Nanobody substitutions against a Sulfurimonas YopX domain protein

The starting design is a 122-residue nanobody (VHH) that sits against a YopX protein domain-containing protein from Sulfurimonas sp., mainly through CDR3 and CDR2. All structures and binding effects here are computed, not measured. Numbering runs sequentially along each chain, without an antibody scheme.

Target: MNKELLLNRIQTPDGTFICSRSINDLEEYTDKNGQHYGVEGGLAYQKVLYDKNDYVDASIYTTDDFNTIRENIVWETYGIDGDDELKYVKIKDLELDHIENILILPFLSKTIEEILLSEIKFRK

Starting nanobody: DVQLVESGGGSVQAGGSLRLSCAASGRTLSNLIMAWFRQAPGKEREFVVAIDLGDGETSYADSVKGRFTISVDNAKDTVYLQMNSLKPEDTAVYYCAAADRSNLFSREFQYWGLGTQVTVSS

Folding the sequences together gives this model.
């Protein structure tokens, strides 16, 4: 199985997760003690800003346990009518008919296709 | 904030041709995926063709390959669907749709036109 990055994420010492969801997405966090954290690069690269020794790499890959994948990887949607704010729906929480609609989208990546098919199989 | 207006629908005899247009307007977006879907009475909406405007890649449904061609005029923000060798089975309302590119996990079509009727007579 090819190892591919699915979520570029770190965990700070206070248990906070921060992630980068696109190449230009920089997420920063400052904790109660004034310590700064940052992560960027989406799926293109992994860069930790303020790279002190107190963070943990919490990235998720295709090779991780599927319970971890389905619980933490999200599908971004603007609703069935396209009329709403961006929503993040965990793979495990997608309705079956929604999964089936995603699977027929043009230009769907093979990695996403495999994850969604695995979710269908997992529910059986 | 993206509006899509289809035109070019109509009636034609089997074996004929039609050209549909979809004009896009609204906020400036650098890249879209644009597509045509169709829906016949009593049937679910089905995918026809898509084009990734960022790199020009196309994807056609098997039922239309070799008969339909998608093209784009970037200067007019308009996508065309050339439909040749039309069959009665192609009778449907044709919808133009667009999706913003974001990341691997978001390629759903958010913007839809009102549709244009295509009727193919035997």
């Amino acid at each position: 199985m090819n190892k591919e990055l699915l979520l570029n994420r770190i965990q700070t010492p206070d248990g906070t997760f921060i992630c980068s969801r696109s190449i230009n997405d920089l997420e920063e966090y400052t904790d109660k003690n004034g310590q700064h954290y940052g992560v960027e690069g989406g799926l293109a690269y992994q860069k930790v800003l303020y790279d002190k020794n107190d963070y943990v790499d919490a990235s998720i890959y295709t090779t991780d346990d599927f319970n971890t994948i389905r619980e933490n990887i999200v599908w971004e949607t603007y609703g069935i009518d396209g009329d709403d704010e961006l929503k993040y729906v965990k793979i495990k929480d997608l309705e079956l008919d929604h999964i089936e609609n995603i699977l027929i989208l043009p230009f769907l990546s093979k990695t996403i296709e495999e994850i969604l098919l695995s979710e269908i199989k997992f529910r059986k | 904030d993206v509006q899509l207006v289809e035109s070019g629908g109509g009636s034609v005899q089997a074996g004929g041709s039609l050209r549909l247009s979809c004009a896009a307007s609204g906020r400036t977006l650098s890249n879209l995926i644009m597509a045509w879907f169709r829906q016949a009475p009593g049937k679910e909406r089905e995918f026809v063709v898509a084009i990734d405007l960022g790199d020009g890649e196309t994807s056609y449904a098997d039922s239309v390959k070799g008969r339909f061609t998608i093209s784009v005029d970037n200067a007019k923000d308009t996508v065309y669907l050339q439909m040749n060798s039309l069959k009665p089975e192609d009778t449907a309302v044709y919808y133009c749709a667009a999706a913003d590119r974001s990341n691997l996990f978001s390629r759903e079509f958010q913007y839809w036109g009102l549709g244009t009727q295509v009727t193919v007579s035997s």

In CDR3, L104 and F105 fill a hydrophobic patch formed by target L43, I73, W75 and I112. N103, S106 and the F105 backbone hydrogen-bond to E76 on a target strand, and E108 to target W75, T77 and H98. F109 rests on target L105 and P106, and Q110 on target Y78. Nanobody I33 (CDR1), F47 (framework) and A50, D52, E57 and S59 (CDR2) surround the target loop at P106 and F107.

Each variant is built on the running best, and substitutions always refer to the nanobody.

1. Variant A50G+I51V+F105L, scored against the target, shows a predicted loss in affinity. All three side chains shrink: beside target P106 and F107 for the first two, and in the hydrophobic patch for the third. No reliable pose emerges, so lost packing is only a guess.

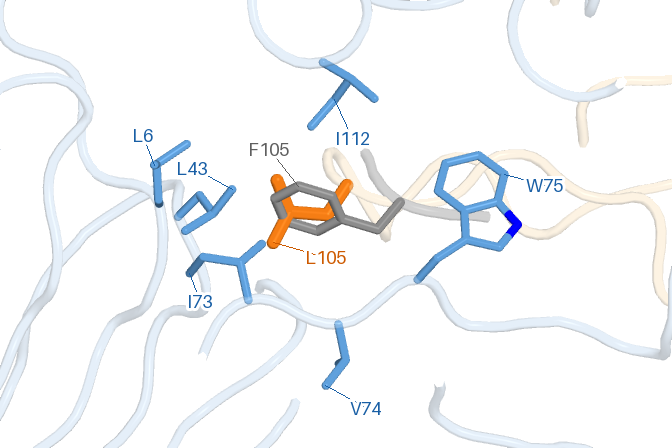
F105L near target I73, W75 and I112, with the old side chain gray, the new one orange and target residues blue. These views use one predicted model apiece and draw its polar contacts as dashes; the text follows the consensus of the predictions, so the two can differ.

2. L104F+S106Y+F109L yields a binder predicted to grip less firmly than the running best. Its placement is uncertain. Tyrosine may be too bulky to replace the serine's bond to the target E76 backbone, while the other substitutions reshape contacts with target L43 and P106.

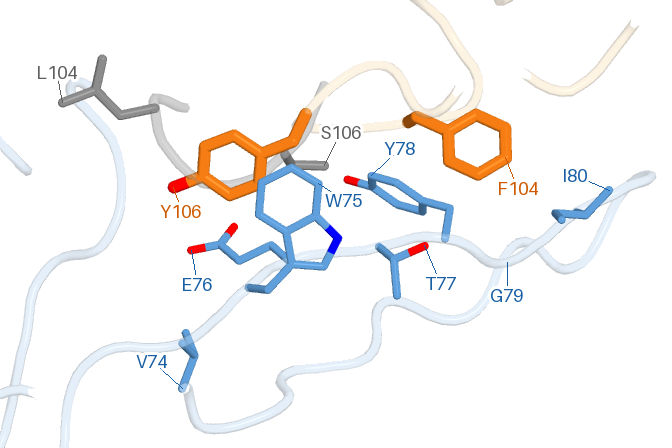
S106Y and L104F with the target segment V74 to I80.

3. Against the target, the A50V+S106T+E108D form is predicted to perform worse than the running best, with no dependable pose. Branched side chains could crowd target F107 and E76, and aspartate may be too short for glutamate's bonds to target W75, T77 and H98.

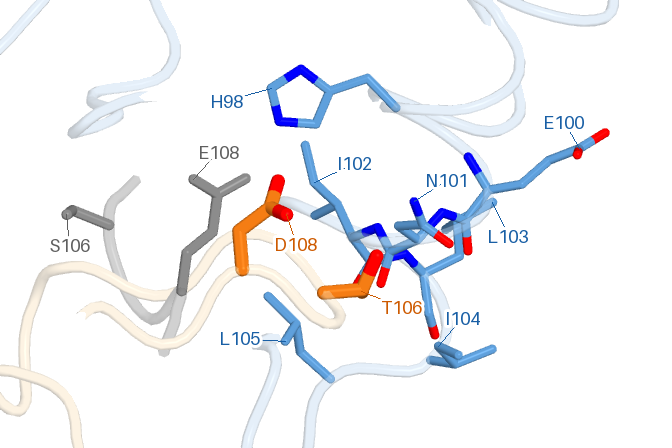
E108D and S106T, laid onto the earlier design's pose, with target H98, I102 and L105.

4. Variant T58W+S106A+Q110L shows a predicted loss in affinity and cannot be placed with confidence. Alanine lacks the hydroxyl that bonds to target E76. The other substitutions add bulk at the fringe of target F107 and remove an amide beside target Y78.

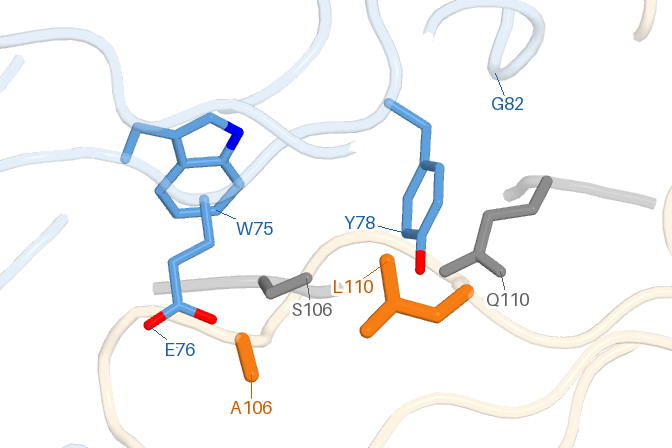
S106A and Q110L with target E76, Y78 and G82.

5. I51E+L104D+E108L is expected to grip less firmly than the running best. The pose is unresolved, but the chemistry looks mismatched: a charge replaces the leucine against target L43 and I112, and a hydrocarbon replaces the hydrogen-bonding E108. I51E also charges a probably inward-facing CDR2 position.

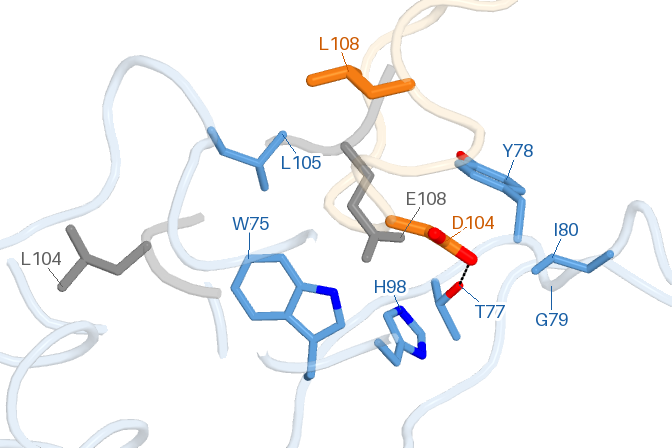
E108L and L104D with target W75, T77 and H98.

6. The N103S+L104E+F109L form is predicted to perform worse than the running best, again without a settled pose. Position 104 once more brings an acid to a nonpolar surface. Serine may fall short of target E76, and leucine offers target L105 and P106 less surface than phenylalanine.

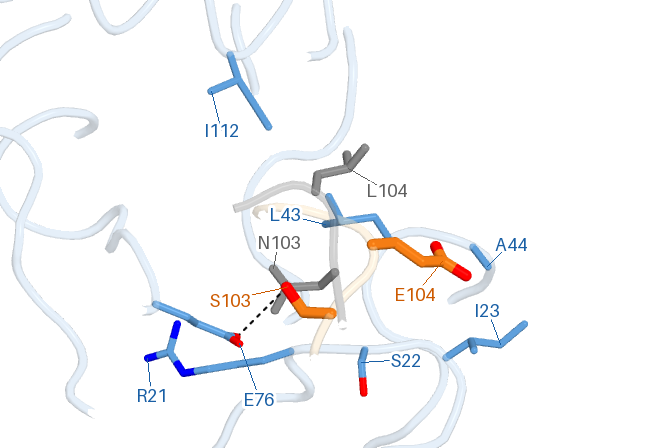
L104E and N103S with target L43, E76 and I112.

7. Variant E57K+S59T+F109L shows a predicted loss in affinity, and its binding mode is unclear. It reverses a charge and adds a branch beside target F107. F109L recurs among the losses, suggesting that the ring matters, though it is never changed alone.

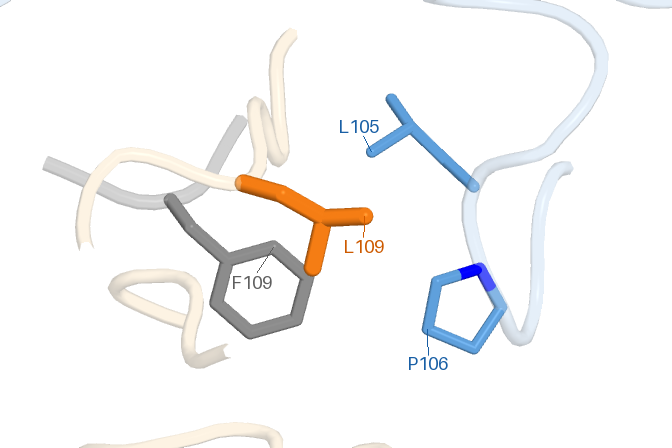
F109L with target L105 and P106.

8. I33V+S102Y+F105Y yields a binder predicted to grip less firmly than the running best. I33V trims a contact with target F107, S102Y enlarges a residue with no steady contact, and F105Y brings a hydroxyl into the hydrophobic patch. Without a trustworthy pose, the cause stays open.

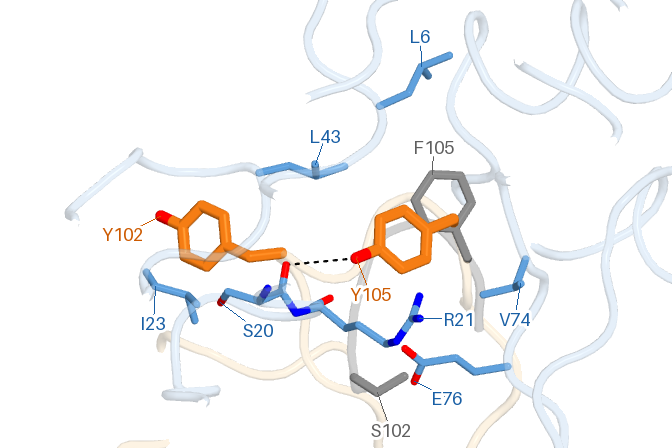
F105Y and S102Y with target I23, L43 and V74.

9. Against the target, the M34V+L104P+Q110R form is predicted to perform far better than the running best, and replaces it. R110 keeps the contact with target Y78, adds a hydrogen bond to it and reaches target G82. P104 retains target L43 but gives up I112, and may stiffen CDR3. Position 34 makes no steady contact before or after. The longer reach and firmer loop are both plausible contributors.

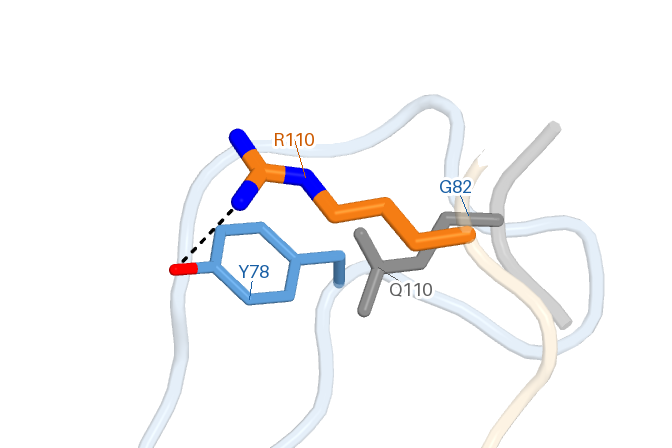
Q110R with target Y78 and G82.

10. Variant A50G+E57Y+S59N shows a large predicted loss in affinity. N59 gains a hydrogen bond to the target P106 backbone, and Y57 stays against target F107, but G50 loses P106 and only grazes F107. Despite some new packing elsewhere, S106 loses its bond to the target E76 backbone and F109 leaves target L105, suggesting that CDR3 is disturbed.

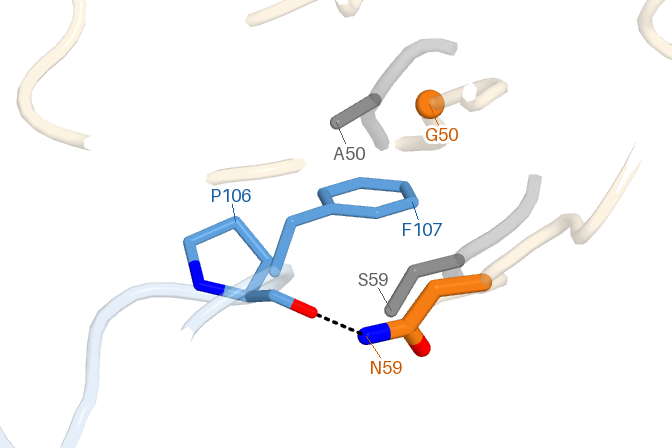
S59N and A50G with target P106 and F107.

11. A50G+S59N+F105L is predicted to grip far less firmly than the running best, and has no reliable pose. It changes both sites at once, shrinking side chains against target P106 and F107 and in the hydrophobic patch. There are no new contacts to explain the loss.

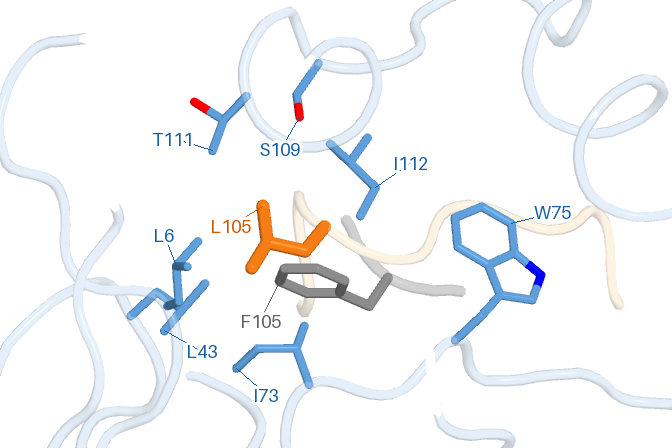
F105L with target L43, I73, W75 and I112.

12. The S59N+S102D+R107Q form is predicted to perform better than the running best, and is carried forward. Where serine only touched target F107, N59 also contacts target P106 and hydrogen-bonds to its backbone. D102 has no steady contact, and Q107, like the arginine before it, only brushes the target. The same N59 bond appears in variant 10, so it is not sufficient for a gain.

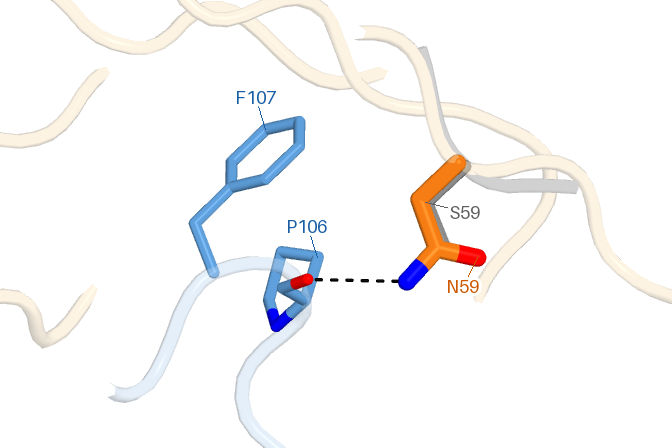
S59N with target P106 and F107.

13. Variant A50G+D100L+F105L shows a predicted gain in affinity and becomes the running best. Nanobody L105 keeps target I73, I112 and the backbone bond to E76, trading L43 for W75. G50 largely withdraws from the target, and position 100 stays out of contact. D102 gains a backbone-to-backbone bond with target I23, and N103 bonds to the target R21 backbone, suggesting that CDR3 has resettled. Since A50G and F105L also occur in losing variants 1 and 11, their effect seems to depend on residues such as 100, 102 and 107.

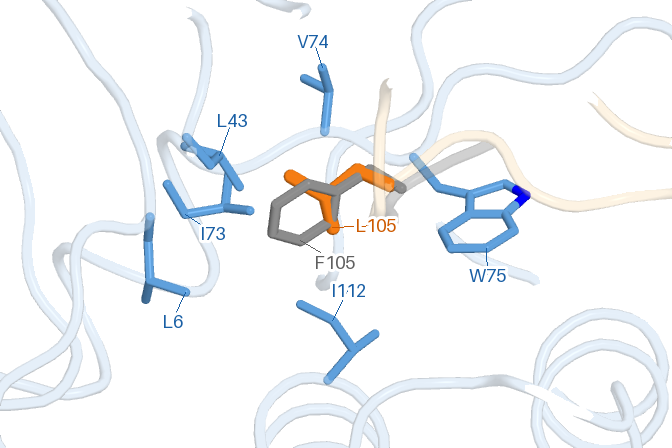
F105L with target I73, W75 and I112.

14. I51V+E57Y+Q107R yields a binder predicted to grip far less firmly than the running best. All three original residues only skim target F107, and the variant's placement is uncertain, so contacts do not explain the drop.

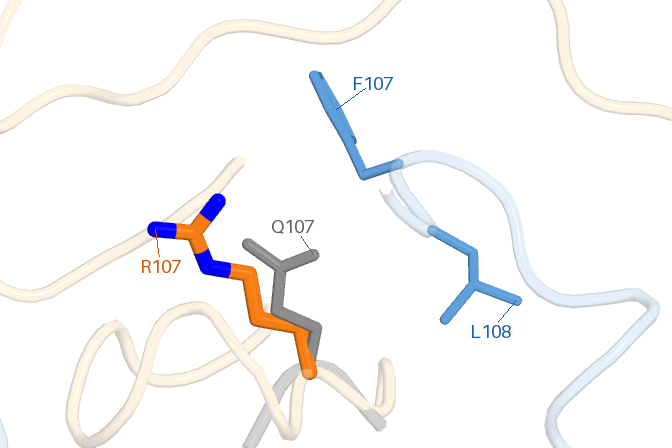
Q107R with target F107 and L108.

15. Against the target, the N31E+E57Y+Q107R form is predicted to perform far worse than the running best. Y57 presses on target F107 and R107 bonds to that residue's backbone, while position 31 in CDR1 stays clear. However, framework R45 loses its salt bridge with target D81, N59 loses its packing against target P106, and D102's bond to target I23 is no longer backbone-to-backbone. The added bulk around target F107 may shift the whole nanobody.

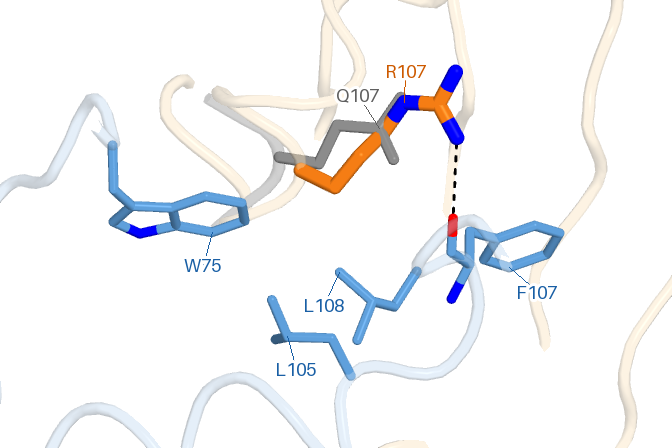
Q107R with target W75, L105, F107 and L108.

16. Variant I33V+D102Y+L105M shows a large predicted loss in affinity, with no dependable pose. Tyrosine may crowd target S22 and I23, where D102 sits closely. Methionine brings a more flexible chain to the hydrophobic patch, and valine again shortens the reach toward target F107.

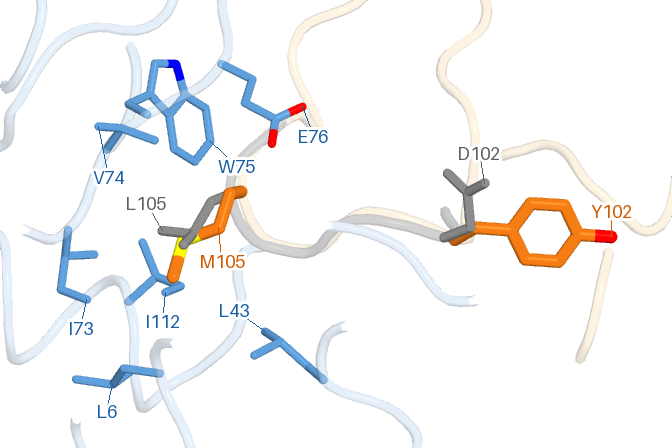
L105M and D102Y with target I73, W75, E76 and I112.

17. I51T+T58H+R110Y is expected to grip far less firmly than the running best. A rigid, neutral ring replaces the arginine lying along target Y78 and G82, and two CDR2 residues at the edge of target F107 change. The pose is unresolved, so none can be singled out.

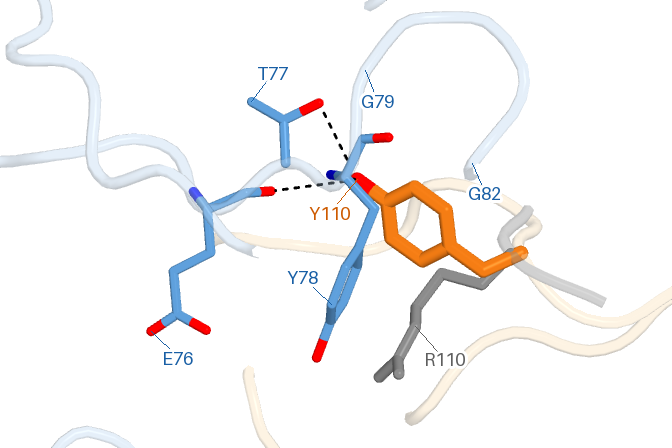
R110Y with target E76, Y78 and G82.

The overall best is variant 13, which carries M34V+A50G+S59N+D100L+S102D+L104P+F105L+R107Q+Q110R. It is predicted to bind far better than the starting design, with a confidently modelled interface.

Final nanobody: DVQLVESGGGSVQAGGSLRLSCAASGRTLSNLIVAWFRQAPGKEREFVVGIDLGDGETNYADSVKGRFTISVDNAKDTVYLQMNSLKPEDTAVYYCAAALRDNPLSQEFRYWGLGTQVTVSS

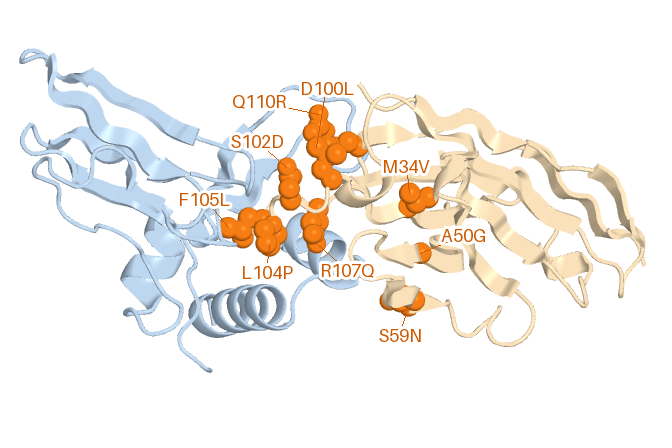
The final complex, with the target pale blue, the nanobody pale orange and side chains that differ from the start as orange spheres.

The predictions favor a CDR3 that follows the target strand around E76, although no substitution is tested alone. Nanobody position 105 suits a nonpolar side chain against target I73, W75 and I112 (leucine, in the final context), with proline at 104 against target L43. Polar residues supply the hydrogen bonds: N103 and S106 to target E76, E108 to target W75, T77 and H98, and D102 and N103 to the target backbone at I23 and R21. Arginines suit positions 110, along target Y78 and G82, and 45, opposite target D81. Around target P106 and F107, the predictions favor keeping I33, F47, D52 and F109, with an amide at 59.

They disfavor acids at 104, tyrosine at 57 or 102, I33V, F109L and the replacements tried at 51, 58, 106 and 108, each seen only in losing combinations. Extra contacts with target F107 do not appear to compensate for weakening the rest of the interface.